Client: The site on my target, an anti-sigma factor antagonist from Nocardiopsaceae, mixes nonpolar helical surface with many arginines. How does a binder cover the greasy part while accommodating all that positive charge?

The target sequence is: MPDLTIVSTLHDTGRVLALNGEIDMATEHRFQDAVTEALTTQPYGRVVLDCSDLRFIDSSGLRVLIRAHKTAREQQAVLAIAAPIHRVLQTLRVTSLDTRIPVFTTVTEALSAPQMR

The starting design, a 64-residue minibinder, is: PSPREIRLAAEEKAAAEIGKNPELSGMQRALWDSDLSDKEAISHINTLFSAYKSLVEKFVKAAQ

Predicted structure:
Amino acid sequence: MPDLTIVSTLHDTGRVLALNGEIDMATEHRFQDAVTEALTTQPYGRVVLDCSDLRFIDSSGLRVLIRAHKTAREQQAVLAIAAPIHRVLQTLRVTSLDTRIPVFTTVTEALSAPQMR
Amino acid sequence: PSPREIRLAAEEKAAAEIGKNPELSGMQRALWDSDLSDKEAISHINTLFSAYKSLVEKFVKAAQ
Repeated sequence: MPDLTIVSTLHDTGRVLALNGEIDMATEHRFQDAVTEALTTQPYGRVVLDCSDLRFIDSSGLRVLIRAHKTAREQQAVLAIAAPIHRVLQTLRVTSLDTRIPVFTTVTEALSAPQMR
Repeated sequence: PSPREIRLAAEEKAAAEIGKNPELSGMQRALWDSDLSDKEAISHINTLFSAYKSLVEKFVKAAQ
């Protein structure tokens, strides 16, 4: 029944939120709460959104992502996106999100990247 | 080129065209650089998607 499952895992170089399912009006609050908590527990740190099992994101989810990036910058943290499927990647490009939030092909690359201010 | 290759190229052209359009690229910048209300942000995002979809179909047709 829930269309979105989020698993948080702590790694040596950051926290990974594994997103499974869809982000839309019905699930965006769950997404927002998870990202907000991860950023709060990782001040000055790195939060990676693992999008490999994320099948869909709509305008409500994109709004949450934009807000989360701004929050990360205020906290001198880094929000990064890893492994988006083509459909999701194109959605990110329409809003220029890929020029503002770092996007990586794999979670390993996202966790290994030099930390950006 | 295959139908998939045509669509991928059209998507690249559509994204580039949005960036060249002052009104649409202005909406992109406002999303990131301005304090938009939730309603305004969603409205900008929906406008960008509508324009993107129209441009993709335009470029797919042009390649056929």

Consultant: We can compare single replacements, each against the baseline, meaning the best design so far. The structures and effects all come from computational prediction, and none has been confirmed by experiment.

Client: The first trial is Q28Y, in binder helix 2. The glutamine hydrogen-bonds to the backbone of target V94 and rests against T95 and S96. What happens?

Consultant: Computed binding goes down sharply. The tyrosine still meets T95 and S96 and hydrogen-bonds to target R100, but the bond to V94 disappears, as does the salt bridge from binder E12 to target R93. The rigid ring probably cannot reproduce glutamine's fit against the backbone.

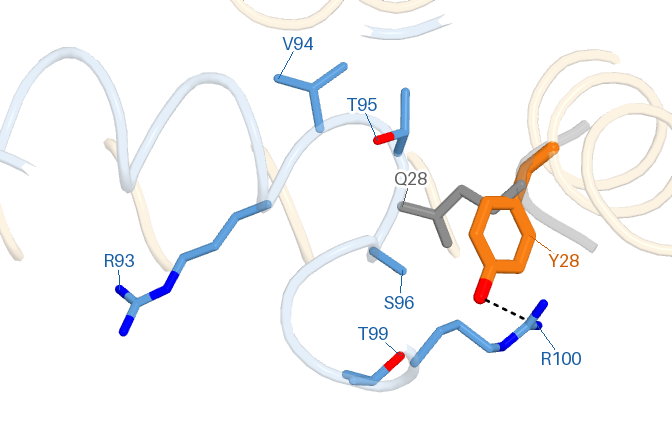
Q28Y beside target V94, T95, S96 and R100, with the old side chain gray, the new one orange and target residues blue. Only one of the repeated predictions is pictured each time, with dashes for its possible hydrogen bonds; the description keeps to bonds found in a majority of the models.

Client: Binder D33, in the same helix, forms a salt bridge with target R100. How does D33Y fare?

Consultant: It underperforms in silico. The tyrosine lies against R100 and hydrogen-bonds to it, but a neutral partner seems a poor substitute for an opposite charge.

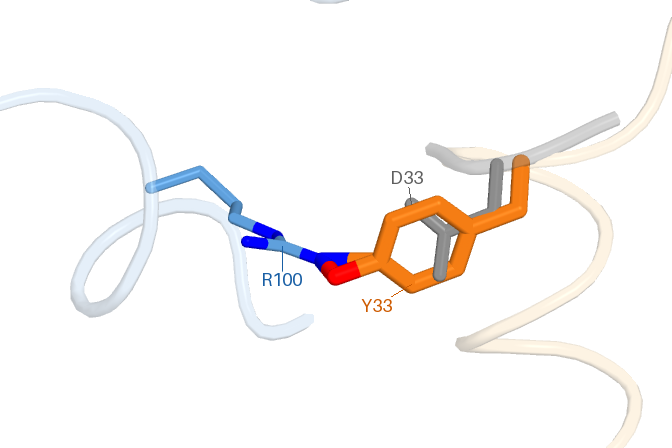
D33Y beside target R100.

Client: What about S54R in binder helix 3, where the serine makes no consistent contact with the target?

Consultant: Computed binding is essentially unchanged. The arginine finds no lasting partner either, which likely explains the indifference. The starting design remains the baseline.

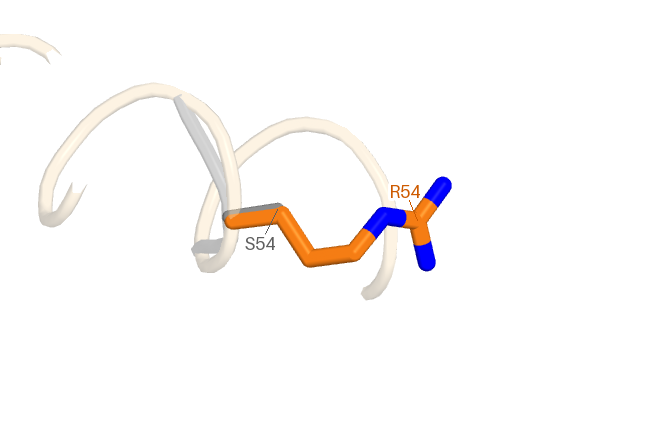
S54R, with no target residue near enough to show.

Client: W32, in binder helix 2, touches target I66, H69, L97, R100 and I101 and hydrogen-bonds to the T95 backbone. What does W32D do?

Consultant: It is predicted to be tolerated, with no gain. The binder shifts its pose, the aspartate hydrogen-bonds to target T99, and binder Q28 and L31 form backbone hydrogen bonds with target S96 and R100. These may compensate, or the tryptophan may contribute less than its broad footprint suggests.

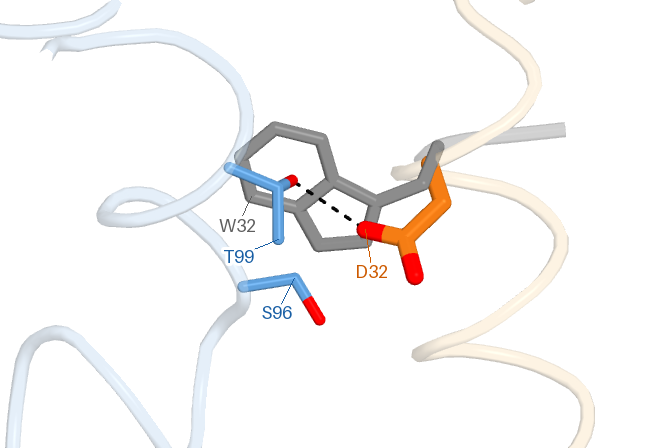
W32D near target S96 and T99, with the old binder laid onto the new pose.

Client: In helix 3, binder I45 sits against target S59, L62 and T95. How does I45W compare?

Consultant: The calculation rates them about equally. Tryptophan meets the same residues, and binder A41 reaches target R63, while the backbone hydrogen bonds from binder L31 and S34 to target K70 are lost. Gains and losses plausibly cancel.

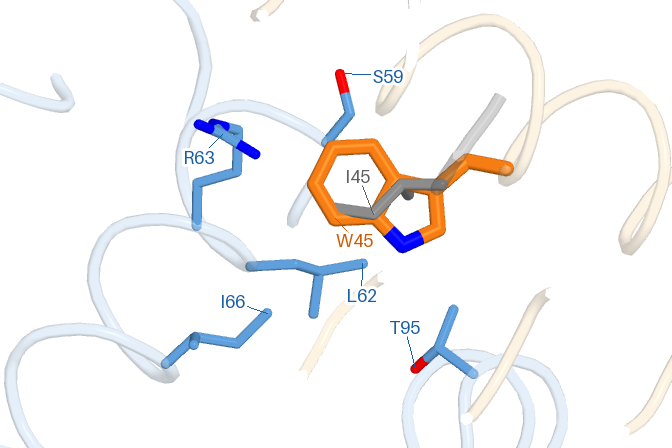
I45W among target S59, L62, R63 and T95.

Client: Nearby, binder L48 only grazes target V94 and T95. What comes of L48F?

Consultant: It is strongly disfavored by the calculation. The ring does settle against both residues, but binder I45 loses target T95, binder W32 loses target I101, and the E12 salt bridge to target R93 breaks. I infer that making room for the ring disturbs the surrounding fit.

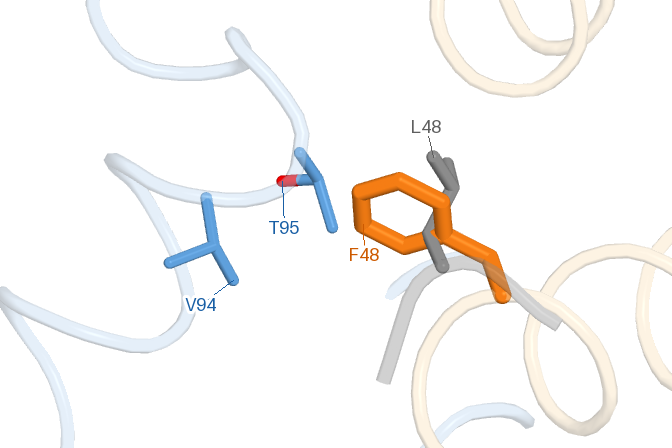
L48F beside target V94 and T95.

Client: Binder L31, in helix 2, contacts target I66 and T95 and has that backbone hydrogen bond with K70. And with L31V?

Consultant: Computed binding holds about level. Valine retains only I66, but hydrogen bonds appear from binder N46 to target S59 and from the binder's L36 backbone to target R63, perhaps offsetting the losses.

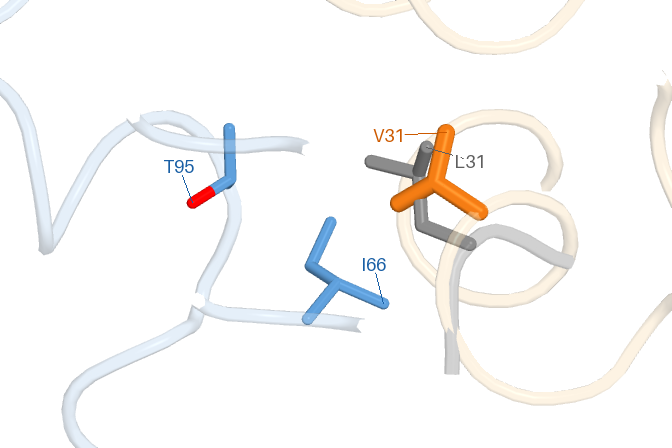
L31V near target I66 and T95.

Client: Over in helix 1, binder E11 hydrogen-bonds to target H86 and leans on Q90. What is the verdict on E11Y?

Consultant: That replacement is predicted to be damaging. Tyrosine keeps the Q90 contact but gives up the H86 hydrogen bond, suggesting that a carboxylate suits this polar edge better than a ring.

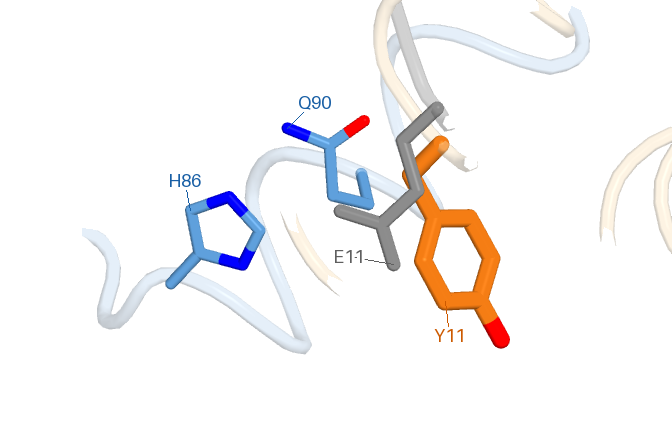
E11Y beside target H86 and Q90.

Client: Back at binder D33, the salt-bridge partner of target R100, what does D33E change?

Consultant: Very little, by the calculation. Glutamate preserves the salt bridge and also rests against the arginine. Taken with D33Y, this suggests that charge matters more here than exact length.

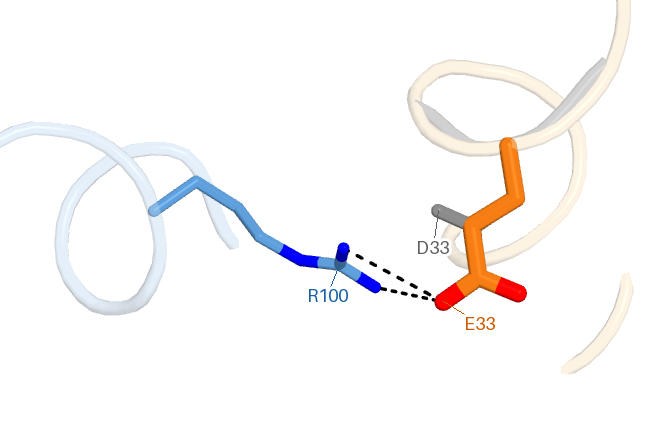
D33E beside target R100.

Client: The next trial is L48Y, again replacing the leucine that skims target V94 and T95. How does it do?

Consultant: It underperforms badly in silico. Tyrosine presses against both residues, while binder helix 1 loses the contacts of L8 and E11 with target H86 and of E12 with target R93. As with phenylalanine, closer local packing seems to come at a cost elsewhere.

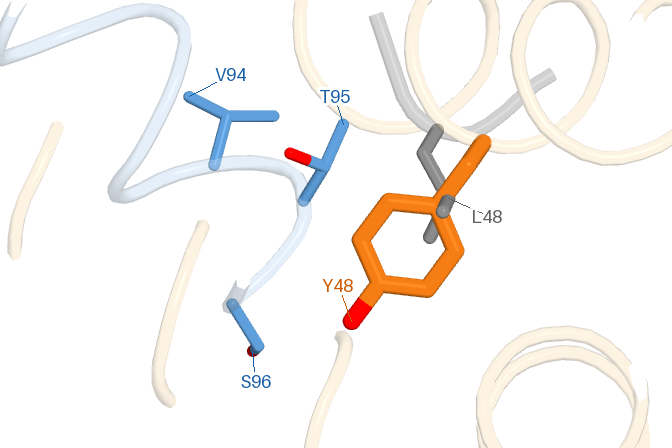
L48Y near target V94, T95 and S96.

Client: And L48R, putting a flexible, charged side chain in that lightly touching position?

Consultant: Computed binding drops steeply. Arginine hydrogen-bonds to target S96 and the V94 backbone, and binder Q28 loses its own bond to that backbone, so the two may compete. All three replacements are larger than leucine, which points to limited room.

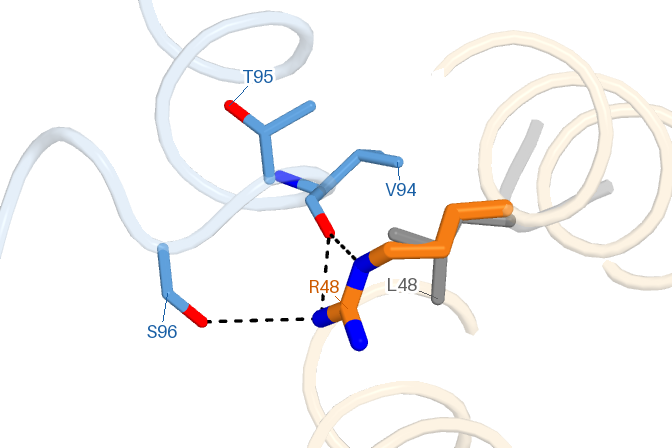
L48R near target V94, T95 and S96.

Client: The baseline is still the starting design, then. Its A15, in helix 1, just brushes target R93. What about A15Y?

Consultant: Computed binding goes up substantially, and A15Y joins the baseline. The tyrosine lies against target R93 and V94, and binder E11 gains a hydrogen bond to target Q90, although binder L8 and L31 lose touch with target H86 and T95, respectively. The ring probably fills vacant space, covering the valine and the arginine's hydrocarbon stem.

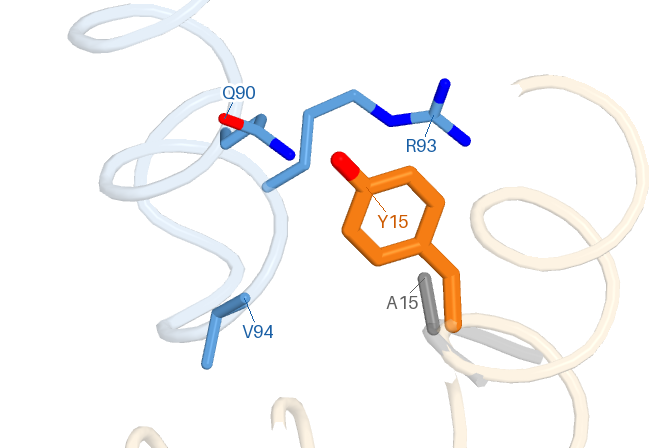
A15Y beside target Q90, R93 and V94.

Client: On that new baseline, F49 in helix 3 nestles against target L62, T91 and V94. What follows from F49E?

Consultant: The calculation disfavors it. Glutamate hardly reaches T91 and V94 and leaves L62 altogether. Despite the site's many arginines, this patch is largely nonpolar and probably needs hydrophobic cover.

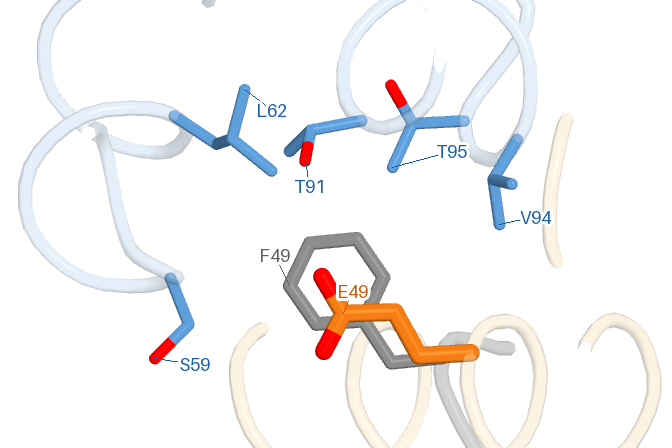
F49E near target L62, T91 and V94.

Client: Binder Q28 now touches target S96 and still bonds to the V94 backbone. How does Q28E turn out?

Consultant: Computed binding goes down. Glutamate contacts target T95 and hydrogen-bonds to S96, but the V94 bond is gone, along with the salt bridge from binder D33 to target R100. Glutamine's amide can donate a hydrogen bond to a backbone carbonyl, which a carboxylate cannot. Both replacements here lose the V94 bond, so it likely matters.

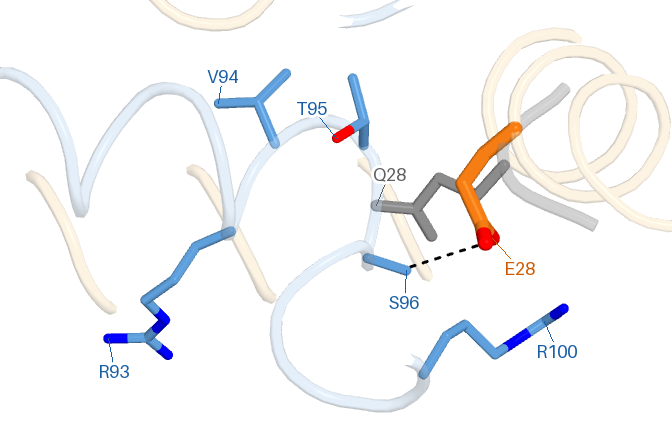
Q28E beside target V94, T95, S96 and R100.

Client: Binder W32 still spans target I66, H69, L97, R100 and I101. What is predicted for W32V?

Consultant: It outperforms the baseline in silico and is carried forward alongside A15Y. Valine itself touches only R100, but binder Q28, L31 and L48 all gain contact with target T95. Removing the bulky indole may let these neighbors settle closer, without the charge and shift of pose that accompany aspartate.

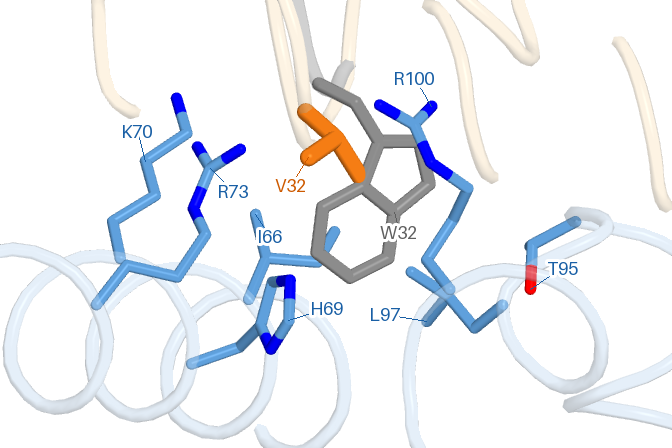
W32V near target I66, H69, T95, L97 and R100.

Client: From there, with binder V32 resting only on target R100, what does V32Y bring?

Consultant: It is predicted to be neutral, so valine stays. Tyrosine reaches target I66, H69, L97 and R100 and hydrogen-bonds to the T95 and L97 backbones. However, binder Q28 and L48 lose T95, and binder D33 loses its salt bridge. This position appears to trade its own contacts against those of its neighbors.

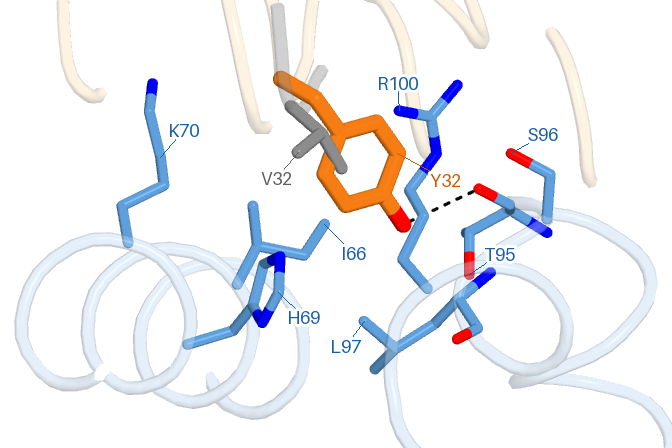
V32Y among target I66, H69, T95, L97 and R100.

Client: Binder S37, in the loop between helices 2 and 3, has no regular partner on the target. What about S37E?

Consultant: It is predicted to be severely damaging. Glutamate has no regular partner either, so the contacts do not explain the result. Serine often caps the start of a helix, and losing that could alter the binder's shape, but this is conjecture.

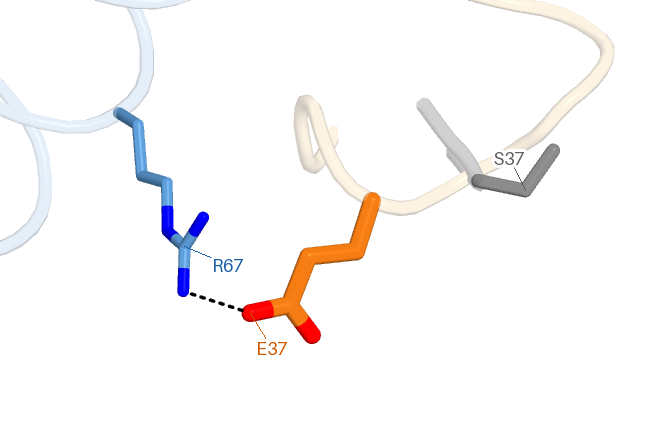
S37E with target R67.

Client: Which design comes out best overall?

Consultant: The one carrying A15Y and W32V. It far outperforms the starting design in silico, and its interface is predicted with confidence.

Its sequence is: PSPREIRLAAEEKAYAEIGKNPELSGMQRALVDSDLSDKEAISHINTLFSAYKSLVEKFVKAAQ

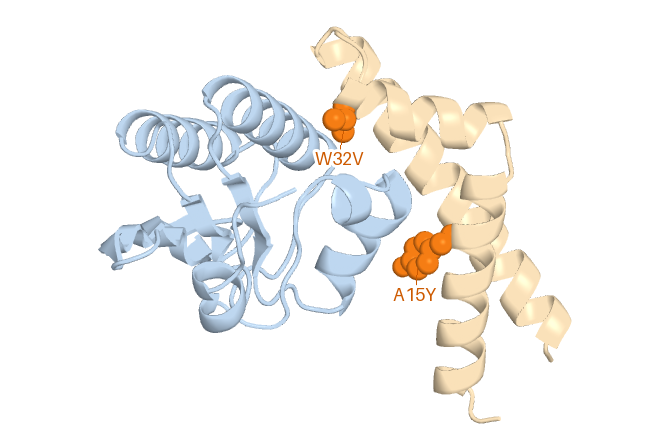
The whole final complex, with the target pale blue, the binder pale orange and the side chains from A15Y and W32V as orange spheres.

Client: So what does this target want from a binder?

Consultant: The predictions favor a nonpolar center bordered by well-placed polar groups. In the center, binder I45 and F49 cover the surface around target L62, T91, V94 and T95, and a tyrosine at binder position 15 extends that cover over target R93 and V94. At the border, they favor glutamine at binder position 28 for the target's V94 backbone, glutamate at 11 for target H86, and either acidic residue at 33 for target R100. Binder E12 and D38 also pair with target arginines in the model, though no trial tests them directly.

There is latitude at binder positions 31, 45 and 54, and at 32 valine or tyrosine appears preferable to tryptophan. The calculation argues against enlarging binder L48, putting an acid in place of F49, or exchanging the loop's S37 for glutamate. Added bulk seems to pay where there is space to fill, so judge each new contact together with what the rest of the interface gives up.